Our target is a hemerythrin HHE cation binding domain-containing protein from Desulfuromusa, or possibly one domain of it: MSDDNIEMKSALGALRNNAFNIQSLLKMVQKGEESTEILNQITEIIETHFDSAESLAIDITDEHIKDHREILKHLKMAHADWCDGKITDTYYAEVLNSRLYKHFSSHLQPLIDKHLDETERMKFKL

We start from this 83-residue minibinder: MKVFRVMRLIIRELRKLYKSEPAERLFDDLEAKVDEYERIARARASNPFYSRPASRPRGSDSRLVRAFIRELFKLLAIIEANQ

Here is the predicted structure of the unmutated complex.
Amino acid sequence: MSDDNIEMKSALGALRNNAFNIQSLLKMVQKGEESTEILNQITEIIETHFDSAESLAIDITDEHIKDHREILKHLKMAHADWCDGKITDTYYAEVLNSRLYKHFSSHLQPLIDKHLDETERMKFKL
Amino acid sequence: MKVFRVMRLIIRELRKLYKSEPAERLFDDLEAKVDEYERIARARASNPFYSRPASRPRGSDSRLVRAFIRELFKLLAIIEANQ
């Protein structure tokens, strides 16, 4: 395998684990842990994660990128509602984590699977 | 400053996933960067000429978080490469 393939596999693993970390943070909010601290930063964390995925110069589809834009649009609206006291910490985290799980299942995991063999995919499942 | 608490929380959770000595060293390095970001931010907050209220952008925490997530991504890629 070329060095480019090794770097791509490592970058895809980093994306997978960063996505897992984001979901872990939202689970903490659902449990009432560090809720304000996490939610104040979550928009920037997710936006930066999506920027990283788009900049890998991989076979990311237009549909995948469109889903990033849709998530960010809804996230910014939910964040404003949260700041205005219209939704609770746990509702915000629950809806966002559910939406991100759908995105991961529909777009991120298939992108990762396309570029990793069976053994490599099991290594990233933790 | 609460932004640095989130950065440390992220590191703490990731240390649970990566127990190797090389990964621990990289997380130590990243945590040292967070400590330095915090020292700089605290120095700026106590300097009245630097921390002018009317000119201070509200997005300064966002820039710090963005930089941190990018450094974290690089670190995770190094860990994955060194399997």

The site is mostly helical. One stretch of the target offers the small residues Ser10, Ala11, Gly13 and Ala14, followed by Asn17, Asn21, Leu25 and Met28. Another runs from Glu34, in a loop, through Glu37, Gln41, Glu44 and Ile45 to Ser52. Phe124, near the end of the chain, also takes part. The binder meets this surface mainly with helices 1 and 3.

None of these binders has been made or tested, so every structure and every effect on binding is a prediction. We compare each variant with the reference, meaning the best design so far.

## Variant 1: position 77

We begin with Ala77Val in the binder's helix 3, and it is predicted to bind far better. Alanine only grazes the target's Ser10 and Ala14. Valine also touches them lightly and reaches Ala11 too. Its extra methyl groups may fill space above these small residues, though such faint contacts hardly explain so large a gain. This becomes the reference, and Val77 is carried forward.

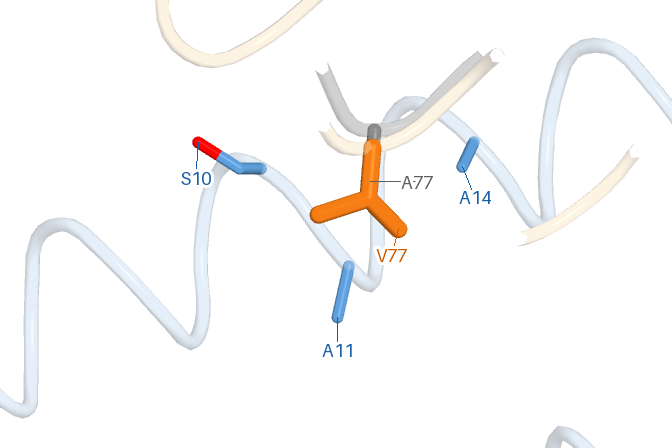
Ala77Val beside target Ser10, Ala11 and Ala14, with the old side chain gray, the new one orange and the target's residues blue. Each close-up shows one of several predicted models, with close polar atoms joined by dashes; the discussion ignores those that don't recur across predictions.

## Variant 2: position 83

Gln83Trp, at the binder's tail, is predicted to bind worse. Glutamine just brushes the target's Lys123, whereas tryptophan lies against Lys123 and Phe124. That looks like added contact, so the contacts don't explain the loss. We keep glutamine.

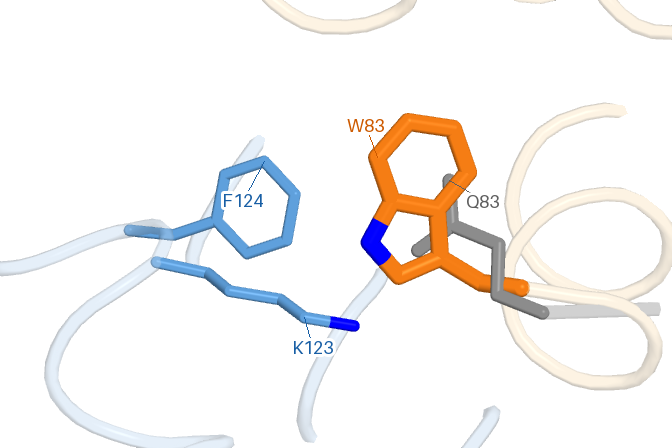
Gln83Trp with target Lys123 and Phe124.

## Variant 3: position 14

With Leu14Asn in helix 1, predicted binding is about the same. Leucine rests against the target's Asn21, and asparagine hydrogen-bonds to that residue instead. The exchange seems an even one against this polar partner, and the reference stands.

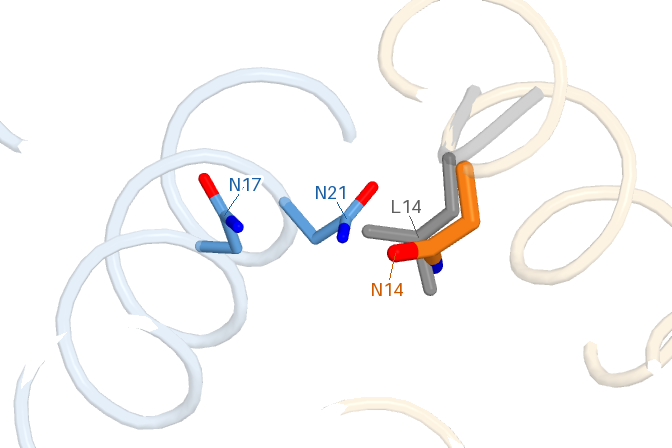
Leu14Asn near target Asn17 and Asn21.

## Variant 4: positions 13, 58 and 80

Glu13Asp, Arg58His and Glu80Gln together are predicted to bind far worse. In helix 1, the shorter Asp13 trades contact with the target's Met28 for a hydrogen bond to Ser24. Binder position 58 stays clear of the target either way. In helix 3, Gln80 still lies against the target's Ser10, Gly13 and Phe124, but lacks glutamate's hydrogen bond to Asn17. That loss may matter, although we cannot separate the three changes. None is kept.

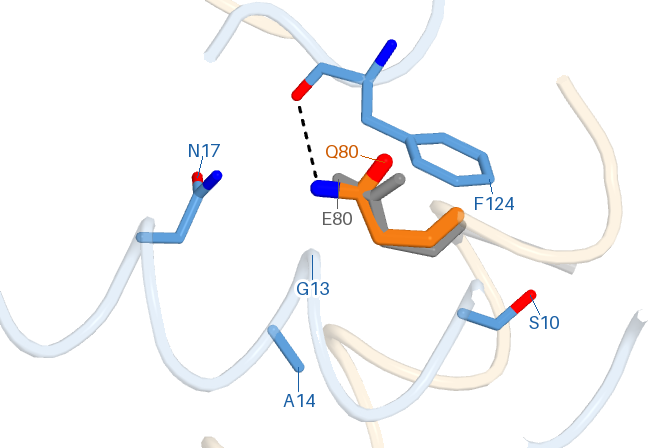
Glu80Gln among target Ser10, Gly13, Ala14, Asn17 and Phe124.

## Variant 5: position 12

Arg12His leaves predicted binding essentially unchanged. This helix 1 arginine only skims the target's Met28, and histidine makes no lasting contact, so there is probably little to lose. The reference stays.

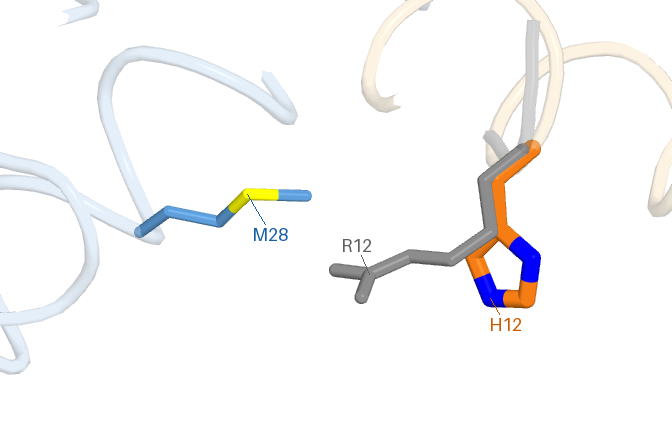
Arg12His and target Met28.

## Variant 6: position 80

Next comes Glu80Arg on its own, which is predicted to bind far worse. Arginine keeps the contacts with the target's Ser10, Gly13 and Phe124, but hydrogen-bonds to the backbone of Phe124 in place of Asn17. The binder's Leu17 also loses the target's Asn17 and Phe20. Here we can assign the effect to position 80. A long, positive side chain seems a poor fit, perhaps because it gives up the Asn17 bond. Glutamate stays.

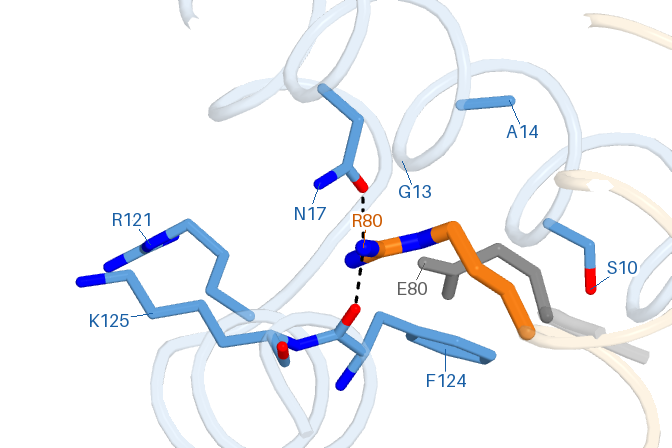
Glu80Arg with target Ser10, Gly13, Asn17, Arg121 and Phe124.

## Variant 7: positions 13, 66 and 80

For Glu13Tyr, Arg66Gln and Glu80Gln combined, the prediction is much worse binding. The binder's Tyr13 leaves the target's Met28 for Phe20, Asn21 and Ser24. In helix 3, neutral Gln66 offers a hydrogen bond to the target's Glu44 where arginine makes a salt bridge. The binder's Gln80 again misses the target's Asn17, bonding to the Phe124 backbone. Any of these could contribute, and we keep none.

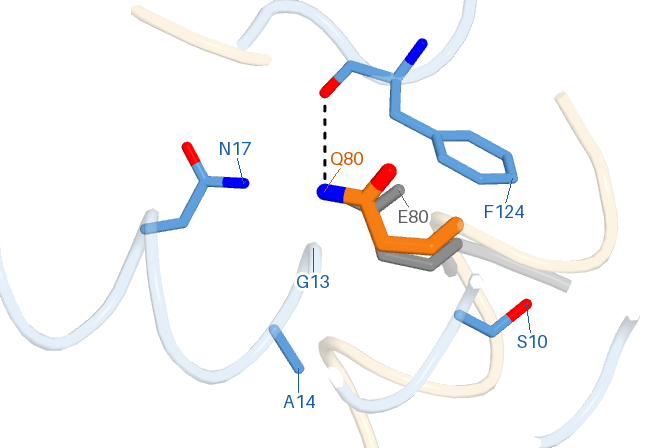
Glu80Gln beside target Ser10, Gly13, Ala14, Asn17 and Phe124.

## Variant 8: position 73

The single change Phe73Asp, in helix 3, is predicted to bind far worse. The phenylalanine ring sits on a nonpolar patch formed by the target's Ala14, Leu15 and Leu56. Aspartate gives that up for hydrogen bonds to the target's Asn18 and Ser52. These probably cannot repay the lost hydrophobic contact and the cost of drawing a charge out of water. Phenylalanine remains.

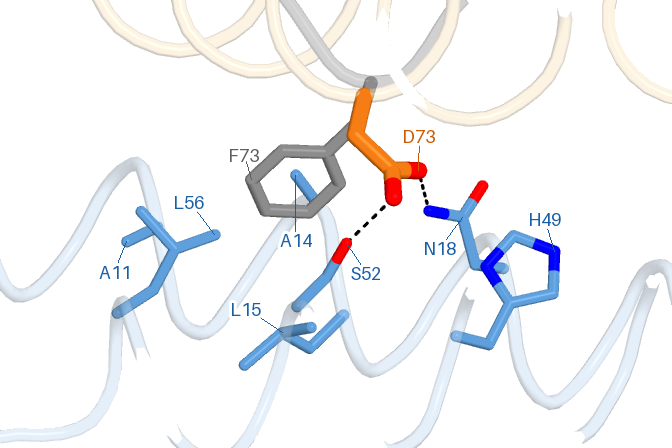
Phe73Asp with target Ala14, Leu15, Asn18, Ser52 and Leu56.

## Variant 9: positions 69, 77 and 80

Ile69Leu, Val77Asp and Glu80Asp, all in helix 3, give a variant predicted to bind far worse. It cannot be placed reliably on the target, so we know only the old contacts. Binder Ile69 meets target Ile45 and Thr48, Val77 sits over the small residues around Ala11, and Glu80 bonds to Asn17. A charge in place of valine is a plausible problem, but it is not tested alone. The reference holds.

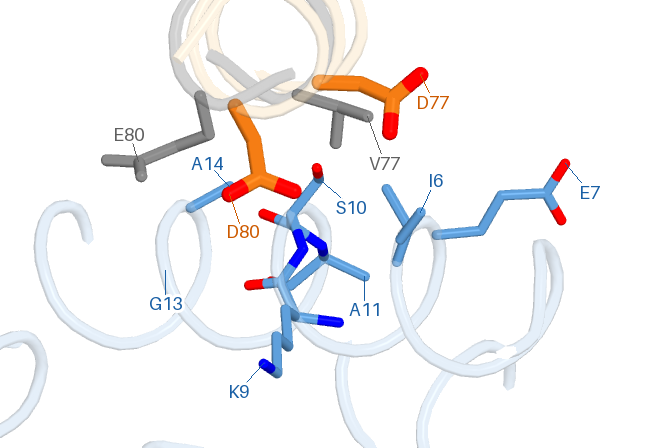
Glu80Asp and Val77Asp laid onto the earlier design's pose, near target Ser10, Ala11, Gly13 and Ala14.

## Variant 10: position 76

Swapping one isomer for another, Leu76Ile is predicted to bind worse. Both side chains contact the target's Ala14 from helix 3, so the contacts offer no clear reason. Isoleucine branches closer to the backbone, which may suit this spot less well. We stay with leucine.

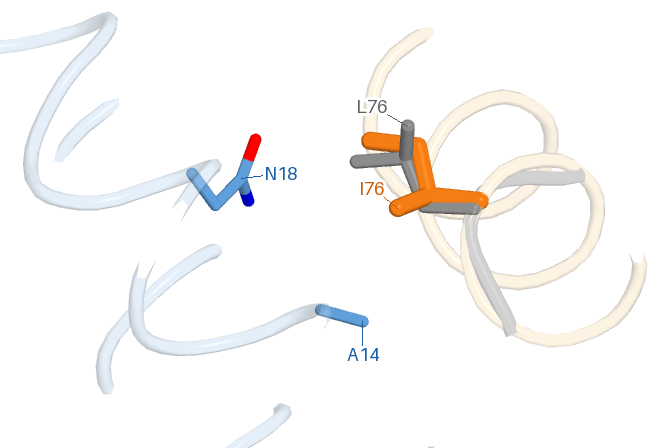
Leu76Ile near target Ala14 and Asn18.

## Variant 11: position 14

Leu14Asp makes no real difference to predicted binding. Aspartate replaces leucine's contact with the target's Asn21 by hydrogen bonds to Asn17 and Asn21. Those amides may be what lets this position accept even a charge. The reference is unchanged.

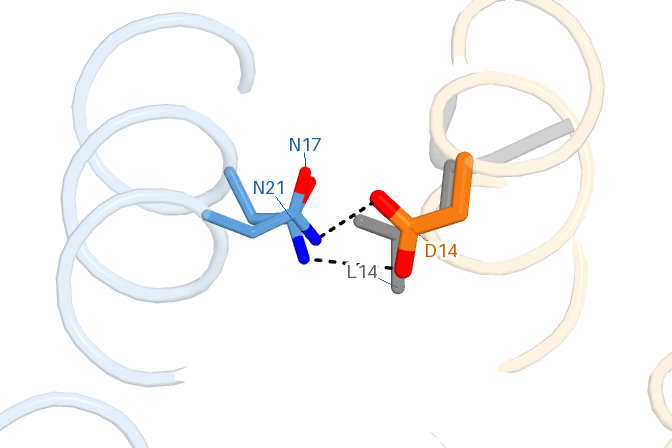
Leu14Asp with target Asn17 and Asn21.

## Variant 12: positions 10, 17 and 80

Now we have Ile10Met, Leu17Gln and Glu80Asn, and this variant is predicted to bind better. In helix 1, Ile10 contacts the target's Leu25. The longer, flexible Met10 keeps that contact and adds Asn21 and Ile45, with a backbone hydrogen bond to Asn21. The binder's Gln17 leaves the target's Asn17 and Phe20 for Leu126.

The binder's Asn80 retains the contacts of glutamate, including the hydrogen bond to the target's Asn17, so a negative charge appears unnecessary there. Methionine's wider reach may help, but the credit belongs to the set. All three changes enter the new reference.

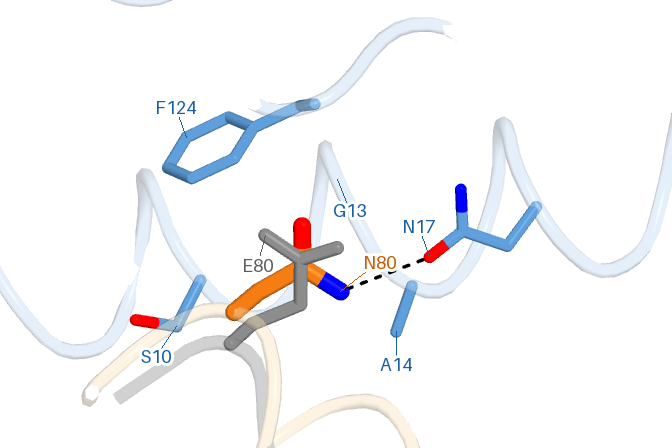
Glu80Asn among target Ser10, Gly13, Ala14, Asn17 and Phe124.

## Variant 13: position 65

Against this reference, Val65Trp is predicted to bind about equally well. Like valine, tryptophan lies along the target's Gln41, Glu44 and Ile45, and it adds a hydrogen bond to Gln41. Its helix 3 neighbors give ground, however: Arg66 loses its salt bridge to the target's Glu44, and Ile69 loses Ile45. Gains and losses may cancel, and valine stays.

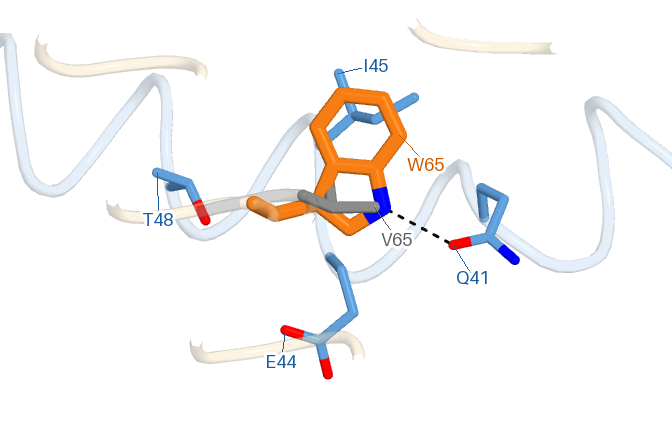
Val65Trp with target Gln41, Glu44, Ile45 and Thr48.

## Variant 14: position 14

Predicted binding holds roughly level with Leu14Met. Methionine keeps leucine's contact with the target's Asn21 and extends to Asn17, while the binder's Gln17 loses the target's Leu126. With polar, charged and nonpolar replacements all tolerated, position 14 seems to have little preference. We retain leucine.

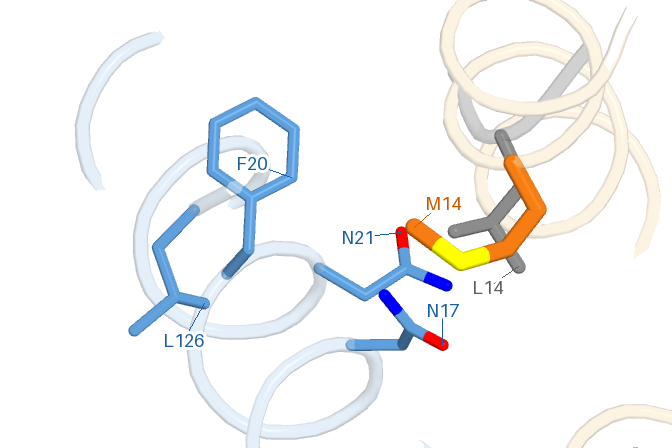
Leu14Met near target Asn17, Phe20, Asn21 and Leu126.

## Variant 15: positions 5, 13 and 80

Taken together, Arg5Asn, Glu13Ser and Asn80Asp are predicted to bind far worse. In helix 1, Asn5 cannot keep arginine's salt bridge to the target's Glu34. The binder's small Ser13 loses the hydrogen bond to the target's Ser24 and the contact with Met28. The binder's Asp80 lets go of the target's Asn17 and Phe124, bonding to the backbone of Ala14. With losses at all three positions, no one change takes the blame, and none is kept.

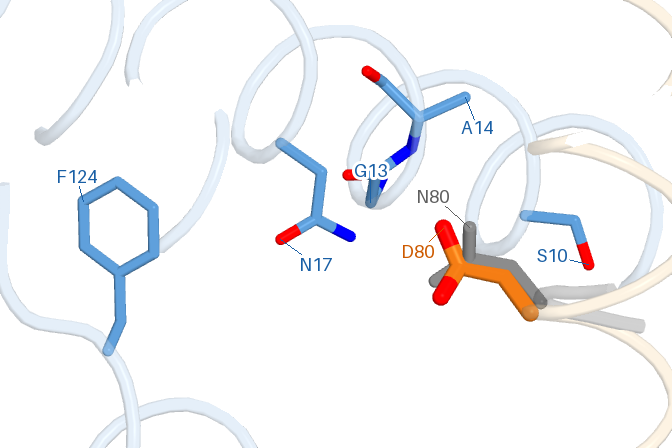
Asn80Asp with target Ser10, Gly13, Ala14, Asn17 and Phe124.

## Variant 16: positions 9, 73 and 80

Leu9Val, Phe73Tyr and Asn80Asp bring a large drop in predicted binding. In helix 1, Val9 touches the target's Met28 in place of Glu34 and Ile38. The binder's Tyr73 stays on the target's Ala14 and Leu15, exchanges Leu56 for Ser52, and hydrogen-bonds to the Ala11 backbone. The binder's Asp80 again lacks the target's Asn17 and Phe124. That recurrence makes aspartate a suspect, though it never appears alone. The reference stays.

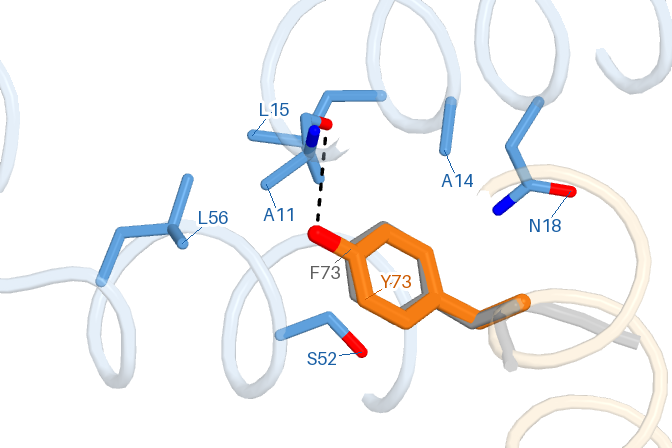
Phe73Tyr with target Ala11, Ala14, Leu15, Ser52 and Leu56.

## Variant 17: positions 17, 66 and 76

The combination of Gln17Glu, Arg66Ala and Leu76Phe is predicted to bind much worse. The binder's Glu17 loses the target's Leu126 and finds no stable partner. Binder Ala66 still touches target Glu44 but cannot form a salt bridge, a role the binder's Arg63 takes over. The bulkier Phe76 adds the target's Asn21 to leucine's contacts with Ala14 and Asn17. The whole binder shifts, and its Lys2, Val3 and Val6 lose contacts with the target's Glu37 and Gln41. This suggests a disturbed overall fit, and we keep none of the changes.

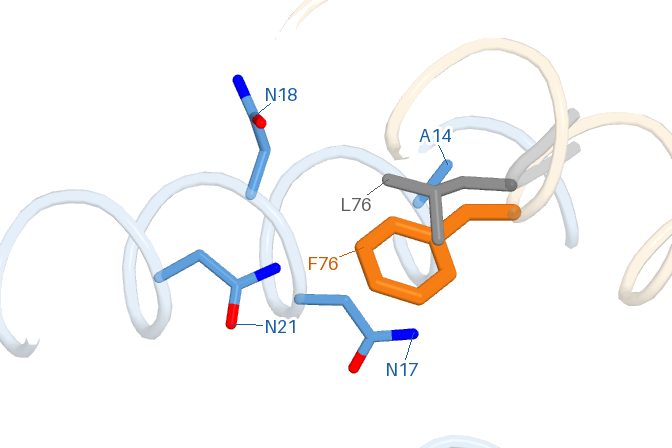
Leu76Phe near target Ala14, Asn17, Asn18 and Asn21.

## Variant 18: positions 5, 6 and 81

With Arg5Pro, Val6Ser and Ala81Leu, the binder is predicted to bind far worse, and its position on the target is too uncertain to describe. In the reference, Arg5 pairs with the target's Glu34, Val6 rests on Glu37 and Gln41, and the Ala81 backbone bonds to Ser10. Proline may disrupt helix 1, serine offers less nonpolar surface, and leucine could crowd the end of helix 3. We cannot tell these possibilities apart, and the reference stands.

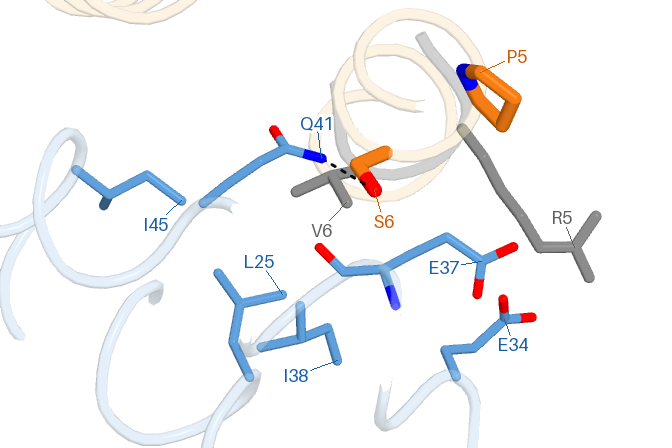
Val6Ser and Arg5Pro near target Glu34, Glu37, Ile38 and Gln41.

## What this target wants

The best design is variant 12, carrying Ile10Met, Leu17Gln, Ala77Val and Glu80Asn. It is predicted to bind far better than the start, with a confidently modelled interface: MKVFRVMRLMIRELRKQYKSEPAERLFDDLEAKVDEYERIARARASNPFYSRPASRPRGSDSRLVRAFIRELFKLLVIINANQ

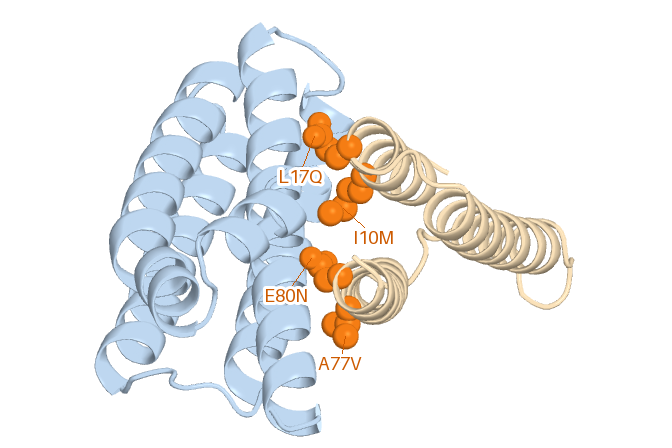
The whole final complex, with the target pale blue, the binder pale orange and the side chains that differ from the start as orange spheres.

The clearest evidence concerns the binder's helix 3. The predictions favor valine over alanine at 77, above the target's Ser10, Ala11 and Ala14. They favor phenylalanine at 73, on the nonpolar patch around the target's Leu15, and leucine over isoleucine at 76. At 80 they favor a side chain that hydrogen-bonds to the target's Asn17 while staying against Phe124, as asparagine and glutamate do.

In helix 1, the favored design has Met10 reaching the target's Leu25 and Ile45, and Gln17 beside Leu126, though these are only tested together with Asn80. It also keeps nonpolar side chains at binder positions 6, 9, 65 and 69, Glu13 by the target's Ser24, and Arg5 and Arg66 opposite the target's Glu34 and Glu44. Their individual worth is less certain. Binder positions 12, 14 and 65 tolerate the replacements tried.

The predictions argue against aspartate at 73, arginine at 80 and tryptophan at 83. Glutamine and aspartate at 80 are also suspect, though seen only alongside other changes. Above all, they favor preserving the close nonpolar fit of helix 3 and its bond to the target's Asn17, since an extra hydrogen bond or a bigger side chain is not by itself enough to improve predicted binding.